The starting design is a 121-residue nanobody that sits across helices and an N-terminal loop of its target, virulence-associated protein A from Hyphomicrobiales. Every effect on binding described here is a computed judgement, drawn from a predicted structure of the interface rather than from measurement.

Target: MKNYIAIHPGEILREEYLKEYALSAYALAKALNVPRTRIERIVAENSRITPDTALRLASFFDTTAEFWLNMQAAYDVSVLQAEKADEFSKISKFECRV

Starting design: QVQLVESGGGLVQAGGSLRLSCTASGYTRSINVFAWYRQAPGKERELVAAIRLSGRTNYADSVKGRFTISRDNTKNTVSLQMDSLKPEDTAVYYCNAIQWDVVLGRYVDFWGQGTQVTVSS

The predicted pose of the binder on its target:
């Protein structure tokens, strides 16, 4: 069994922000001036947080955009490592000669 | 810094039950995932069960239907109820916690010291 647990940033948005502040996905989407389905998909973990969404979240929740983007990058890397580990392991290390 | 303390291990006869408990301390907030791993002598450490902050769970196939993971977010405690125990469940069981580190910009792991579970026939 794979010993890896991928954590989608939508879980963080839902559990640590929406739930904490008693905000619905609908209310957040309205506040961010984005379609409701964009936020619904993110909190359902079916869509990634794009730079546009990260900037809007940063403005509204007083975070950095990088907070959201780094979590998204960690998730993306984790998923790809699980899917393509053998492919990546075949890449030889660069040898730097002076 | 997160510290994990396990309890509840011991010796039990096959078909019996044990409940493991793990309490997190020194955390700033959100433990994103709690998990239980186990390691039998000469074997690799393997995932037994995990539970997310949302309450979503994952189980190894070998324990599904017999083990139940749960968490209490107000006490930052994770538990593993182990029913219908078999001799092959004998191992050291480790509590694991995963948390986002804002300074490092990545997830980090914390591990308990391990608790022995021995199932006799």
């Amino acid at each position: 069994m794979k010993n890896y647990i991928a954590i989608h940033p939508g879980e963080i948005l839902r559990e640590e922000y929406l739930k904490e502040y008693a905000l619905s996905a609908y209310a957040l989407a309205k506040a961010l001036n984005v379609p409701r389905t964009r936020i619904e998909r993110i909190v359902a973990e079916n869509s990634r947080i794009t730079p546009d969404t990260a900037l809007r979240l940063a403005s509204f929740f007083d975070t950095t955009a990088e907070f959201w983007l780094n979590m998204q990058a960690a998730y993306d890397v984790s998923v790809l490592q699980a899917e393509k580990a053998d492919e990546f392991s075949k890449i030889s290390k660069f040898e730097c000669r002076v | 810094q997160v510290q994990l303390v396990e309890s509840g291990g011991g010796l039990v006869q096959a078909g019996g039950s044990l409940r493991l408990s793990c309490t997190a301390s020194g955390y700033t907030r959100s433990i994103n995932v709690f998990a239980w791993y186990r390691q039998a002598p000469g074997k690799e450490r393997e995932l037994v069960a995990a539970i997310r902050l949302s309450g979503r769970t994952n189980y190894a196939d070998s324990v599904k239907g017999r083990f139940t993971i749960s968490r209490d977010n107000t006490k930052n405690t994770v538990s593993l109820q182990m029913d219908s125990l078999k001799p092959e469940d004998t191992a050291v069981y480790y509590c694991n916690a995963i948390q986002w580190d804002v300074v490092l910009g990545r997830y980090v792991d914390f591990w308990g010291q391990g608790t022995q579970v021995t199932v006799s026939s």

Numbering runs sequentially along each chain, with no antibody scheme, and all mutations are in the binder. In CDR1, Asn32 hydrogen-bonds to target Glu16, while Val33 rests on target Ile5 and Ile7. In CDR2, Arg52 forms a salt bridge with target Glu11, Leu53 and Ser54 lie against target Glu15, and Arg56 pairs with target Glu45 while approaching the like-charged Arg14. In CDR3, Trp100 covers target Phe67, Asn70, Met71 and Ala74, and Tyr107 meets target Ile7 and Ala74. This design is the current lead until a variant beats it.

V33I + R52F comes out far behind in the prediction, with no reliable pose. Phenylalanine cannot reproduce Arg52's salt bridge to target Glu11 or its hydrogen bond to the target's Ala6 backbone. Isoleucine also adds bulk beside target Ile5 and Ile7, so either mutation could be responsible.

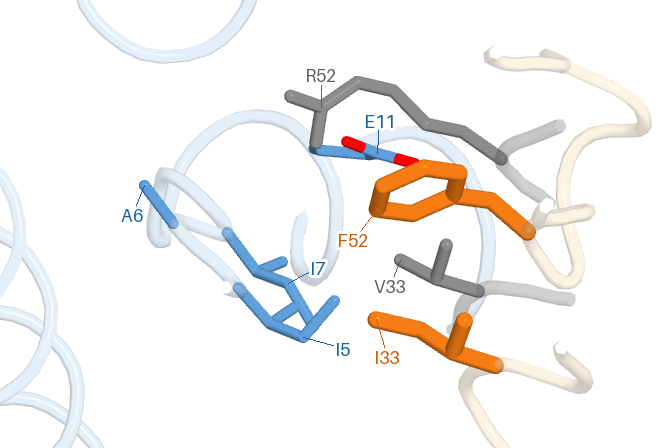
R52F and V33I near target Ile5, Ala6, Ile7 and Glu11, with old side chains gray, new ones orange and target residues blue. Here and below, any dashes link polar atoms that lie close in one sampled model; the text counts only contacts that most of the models share.

With S30L + R52H + G105N, predicted affinity rises, and all three enter the current lead. His52 gives up arginine's salt bridge and backbone bond but hydrogen-bonds to target Glu11. In CDR3, Gly105 only grazed target Asn70, whereas Asn105 packs against it, bonds to it through its own backbone and also bonds to the target's Glu66 backbone. Leu30 makes no lasting contact. The new CDR3 bonds may help, though no mutation is tested alone.

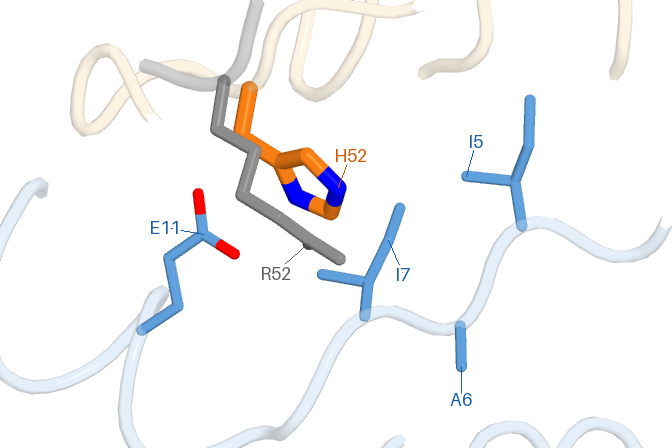
R52H beside target Ile5, Ala6, Ile7 and Glu11.

V33Y + W100T is predicted to be harmful. Tyr33 keeps valine's partners, but Thr100 touches target Ile12 and Phe67 where tryptophan covered Phe67, Asn70 and Met71. Binder Asn105 also loses its bond to target Glu66. Threonine is probably too small to replace the broad indole ring.

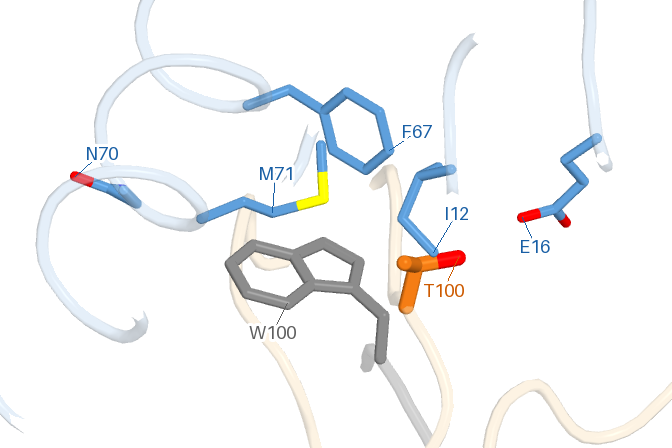
W100T with target Ile12, Glu16, Phe67, Asn70 and Met71.

S54E + R56Y falls far behind in the prediction and yields no trustworthy pose. Binder Ser54 lay against target Glu15, while Arg56 had only glancing contacts. Adding a carboxylate and removing a positive charge near target Glu11, Glu15 and Glu45 plausibly creates repulsion.

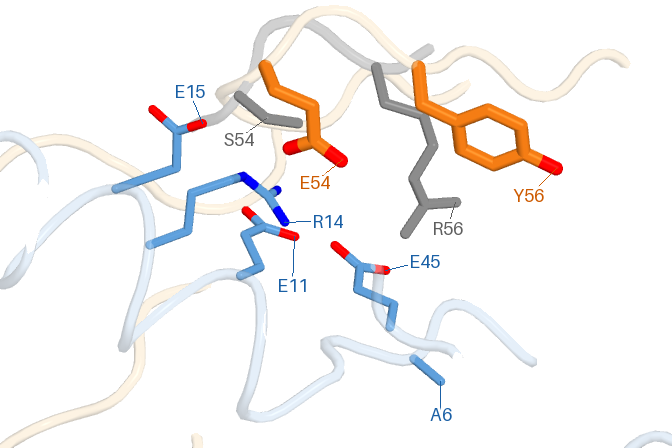
S54E and R56Y near target Ala6, Glu11, Arg14, Glu15 and Glu45.

For R56Y + Y107T, predicted affinity falls sharply. The pose shifts, and the binder's Tyr56, His52 and Asn58 engage target Tyr4. Thr107 only brushes target Ala74 and leaves Ile7, both of which the tyrosine covered, and binder Val33 loses Ile7 too. Uncovering this nonpolar patch may be costly, although R56Y has now appeared in two poor predictions.

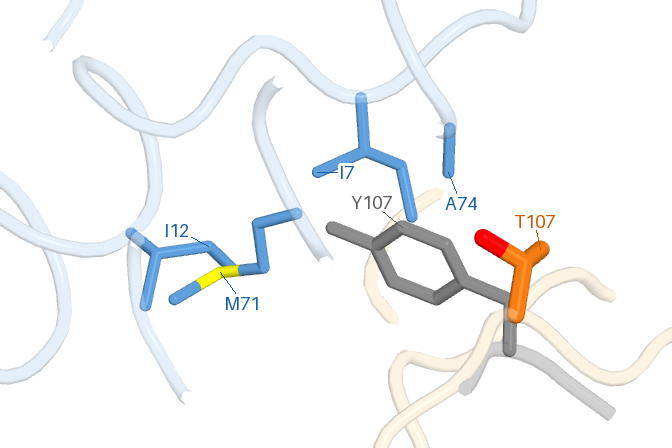
Y107T with target Ile7, Ile12, Met71 and Ala74.

H52R + Y107W is predicted to be harmless but brings no gain, so the current lead stays. Arg52 recovers its salt bridge to target Glu11 and its bond to the Ala6 backbone. Trp107 keeps target Ile7 and trades Ala74 for Ile12, while binder Leu47 and Ile98 lose target Ile5. Both substitutions appear tolerable, unless their effects cancel.

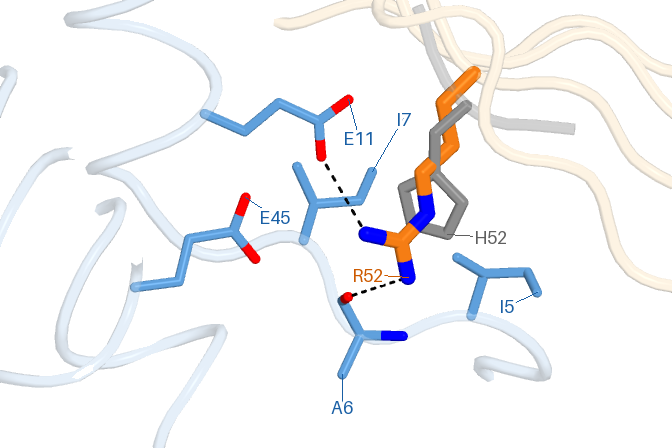
H52R beside target Ile5, Ala6, Ile7, Glu11 and Glu45.

R29Y + V33T + H52N is predicted to be very harmful, leaving the binder without a dependable pose. It removes Arg29's salt bridge to target Glu16, puts a hydroxyl where Val33 met target Ile5 and Ile7, and shortens His52, the partner of target Glu11. Any of these could contribute.

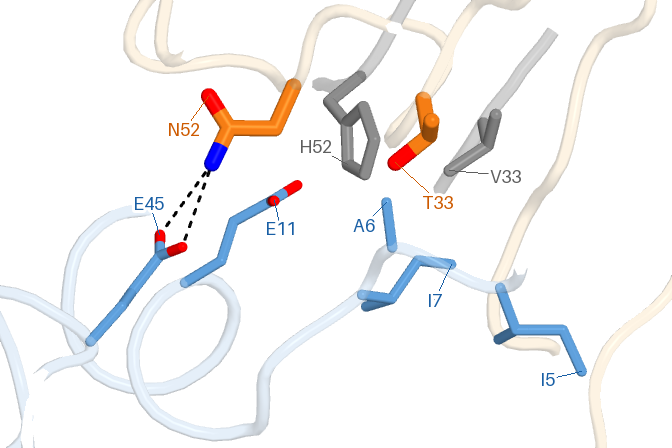
H52N and V33T near target Ile5, Ala6, Ile7, Glu11 and Glu45.

Predicted affinity drops steeply with N32S + Y107H. Ser32 loses asparagine's hydrogen bond to target Glu16, and His107 retains target Ile7 but not Ala74. Binder Asn105 loses its bonds to target Glu66 and Asn70 as well. The smaller side chains seem to loosen CDR1 and CDR3 together.

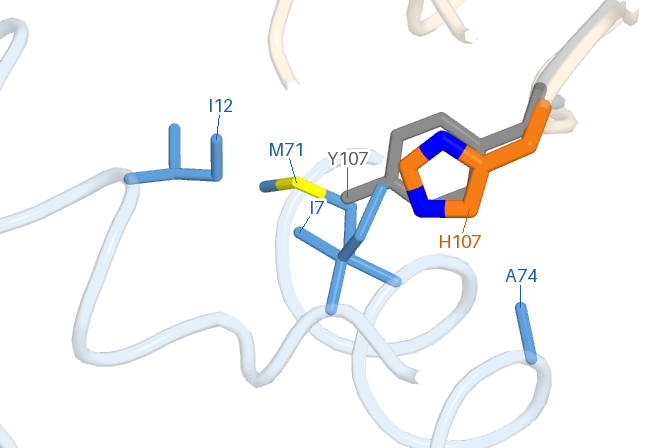
Y107H with target Ile7, Ile12, Met71 and Ala74.

N58E + I98Y comes out ahead in the prediction and becomes the current lead. In CDR3, Tyr98 spans target Ile5 and Ile7, where isoleucine reached only Ile5. In CDR2, Glu58 just brushes target Met1, whereas asparagine had no stable partner. Wider nonpolar coverage might help, but binder Leu47 loses target Ile5 and Asn105 loses its bond to target Glu66, so the contacts do not settle the cause.

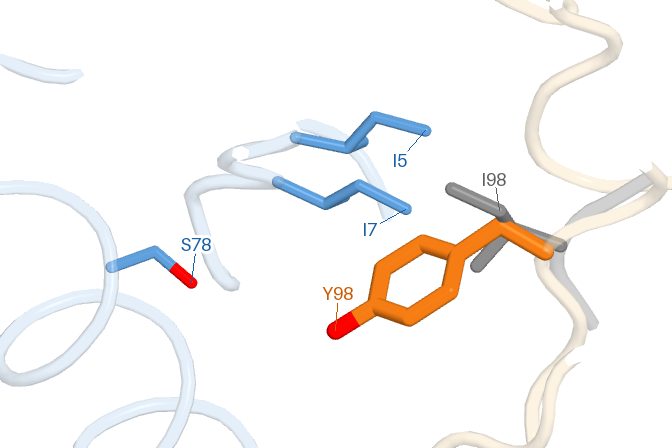
I98Y beside target Ile5, Ile7 and Ser78.

With N32Y + Y98I, predicted affinity rises again. Both are kept, so the current lead retains Glu58 and returns to Ile98. Tyr32 preserves the hydrogen bond to target Glu16 and adds packing against Ile12, Glu16 and Met71, a sensible use of a ring with a polar tip. Ile98 gives up target Ile7, but binder Leu47 and Ala50 gain target Ile5, and binder Leu30 reaches target Glu16. Tyr32 is the likelier contributor, and Tyr98 is evidently dispensable here.

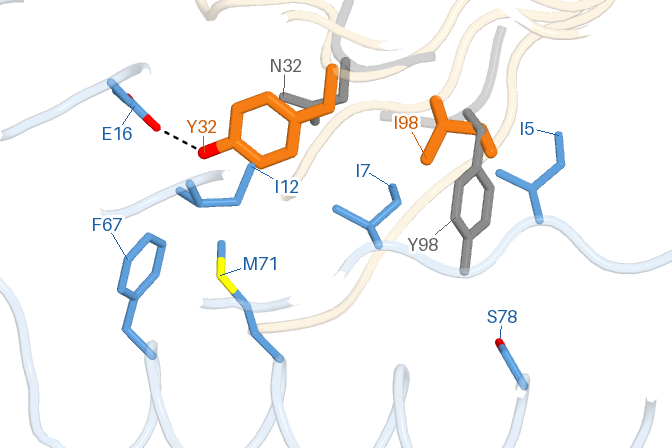
N32Y and Y98I with target Ile5, Ile7, Ile12, Glu16, Phe67, Met71 and Ser78.

Y32M + F34L + V102T lands far behind in the prediction. Met32 touches target Glu11 and Ile12 but loses Met71 and the bond to Glu16. Binder Ser54 also loses the hydrogen bonds it makes to target Glu11 in the current lead. Positions 34 and 102 have little or no target contact, which points toward Y32M, though F34L could disturb the nanobody's own packing.

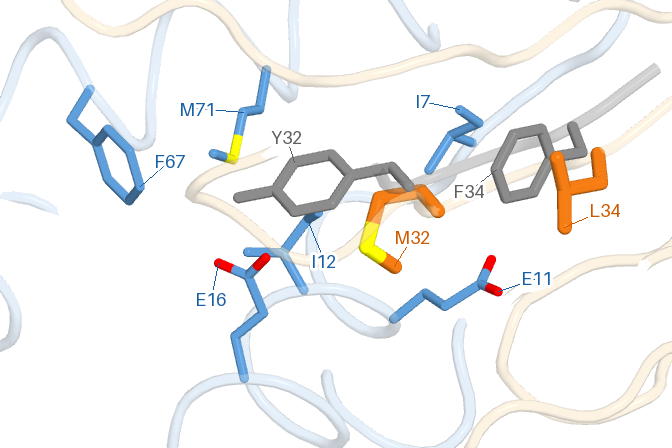
Y32M and F34L with target Ile7, Glu11, Ile12, Glu16, Phe67 and Met71.

N105Y + Y107D is predicted to be strongly harmful, and no credible pose emerges. Asp107 puts a charge where tyrosine covered target Ile7 and Ala74, a poor chemical match. Asn105 bonded to target Asn70 through its backbone, which tyrosine could also do, but the larger ring may not fit.

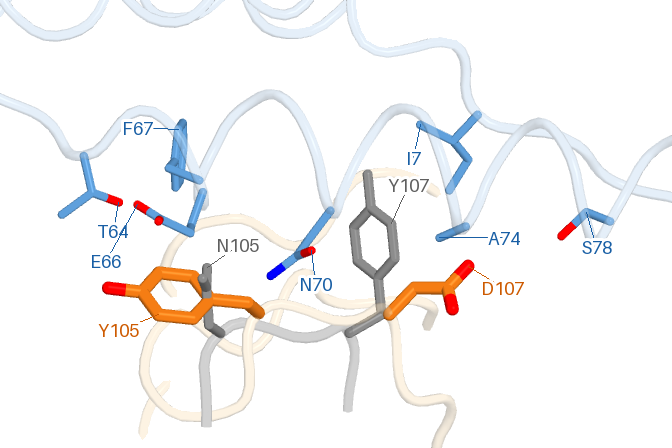
N105Y and Y107D near target Ile7, Thr64, Glu66, Phe67, Asn70, Ala74 and Ser78.

Y32H + S54N brings a large fall in predicted affinity. Of tyrosine's three target partners, His32 keeps only Ile12. Asn54 hydrogen-bonds to target Glu15 but abandons Glu11, which serine held through both backbone and side chain. The new bond apparently cannot offset the lost ones.

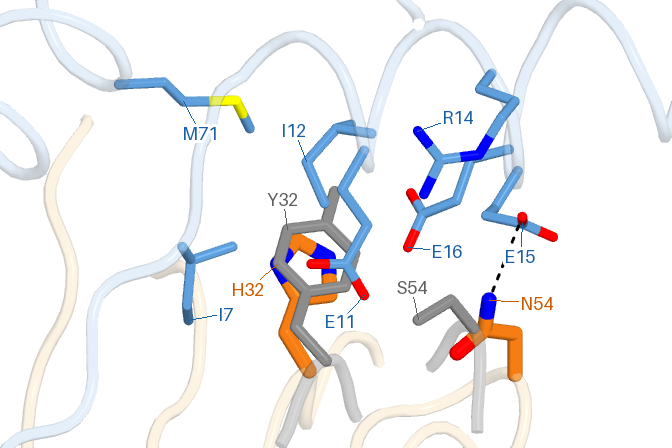
Y32H and S54N with target Ile7, Glu11, Ile12, Arg14, Glu15, Glu16 and Met71.

L53H + S54K + W100Q comes out far behind in the prediction, with no convincing pose. It alters Leu53's contact with target Glu15, Ser54's bonds to target Glu11 and Trp100's cover of target Phe67, Asn70 and Met71. Lysine might seem suited to an acidic helix, but any benefit is not enough to rescue this combination.

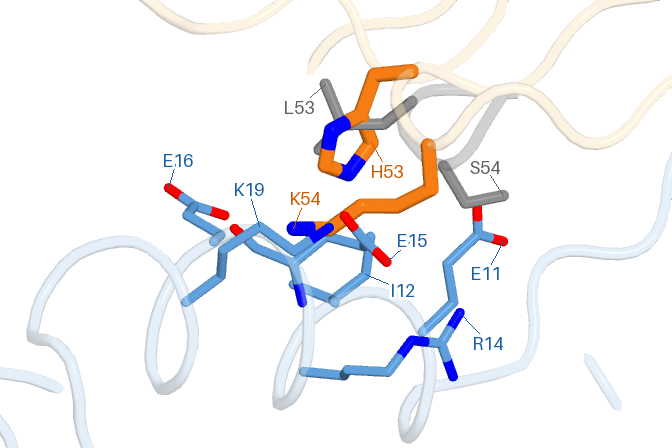
S54K and L53H, laid onto the earlier design's pose, near target Glu11, Ile12, Arg14, Glu15, Glu16 and Lys19.

Under Y32M + H52R + Y107W, predicted affinity falls a long way. Arg52 again forms its salt bridge with target Glu11, and Trp107 again meets target Ile7 and Ile12. Met32 loses target Met71 and the bond to Glu16, while binder Leu47 and Ala50 slip off target Ile5. H52R + Y107W was neutral in an earlier lead, so losing Tyr32 is the likeliest cause, although the backgrounds differ.

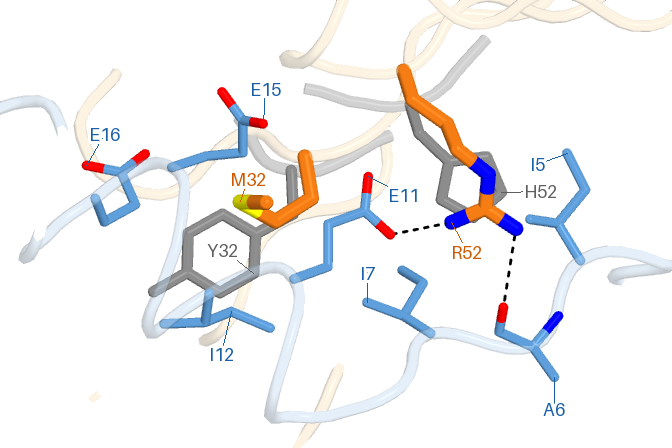
Y32M and H52R with target Ile5, Ala6, Ile7, Glu11, Ile12, Glu15 and Glu16.

L30N + L53I + N96R leaves predicted affinity about level and is not carried forward. Asn30 only skims target Glu16, where leucine packed, while Ile53 keeps target Glu15 and adds Glu11. Position 96 in CDR3 hardly touches target Ile5 before or after, and binder Leu47 loses its backbone bond to target Asn3. These positions seem to allow some latitude.

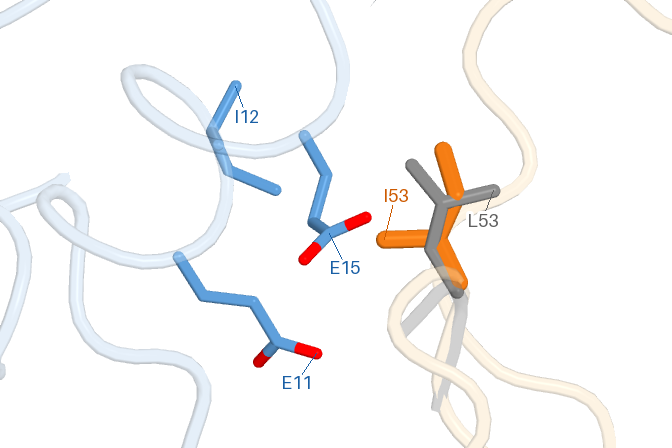
L53I beside target Glu11, Ile12 and Glu15.

The best design overall is the one produced by N32Y + Y98I, which differs from the start by S30L + N32Y + R52H + N58E + G105N. It comes out far ahead of the starting design in the prediction, with a confidently modelled interface.

Final design: QVQLVESGGGLVQAGGSLRLSCTASGYTRLIYVFAWYRQAPGKERELVAAIHLSGRTEYADSVKGRFTISRDNTKNTVSLQMDSLKPEDTAVYYCNAIQWDVVLNRYVDFWGQGTQVTVSS

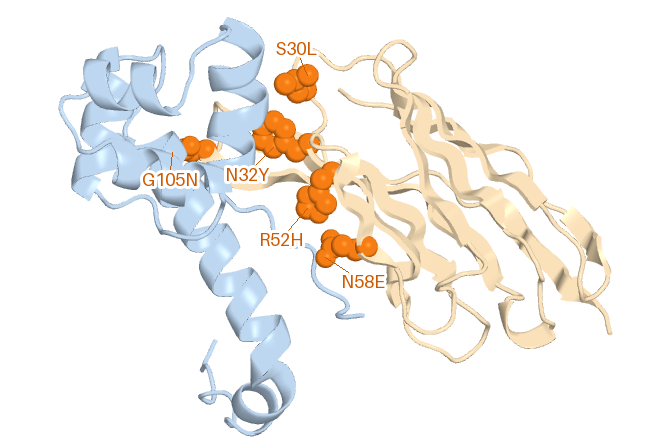
The whole final complex, with the target pale blue, the binder pale orange and side chains that differ from the start as orange spheres.

The predictions favor a binder that covers this target's nonpolar patches while donating hydrogen bonds to its acidic helix. Binder Tyr32 does both, reaching target Ile12, Met71 and Glu16. Binder Trp100 supplies a broad ring over target Phe67, Asn70 and Met71, and position 107 suits tyrosine, or perhaps tryptophan, over target Ile7. Nonpolar binder residues Val33, Ala50, Ile98 and framework Leu47 gather around target Ile5, and binder Asn105 adds a backbone bond to target Asn70.

Facing target Glu11, the predictions favor histidine or arginine at binder position 52 and a small serine at 54, with leucine or isoleucine at 53 against target Glu15. They disfavor variants that shrink the aromatics at 32, 100 or 107, enlarge Ser54, replace Val33 or Arg56, or put acids against the target's glutamates or nonpolar patches. Because mutations always come in groups, these preferences are inferences, firmest where several variants agree.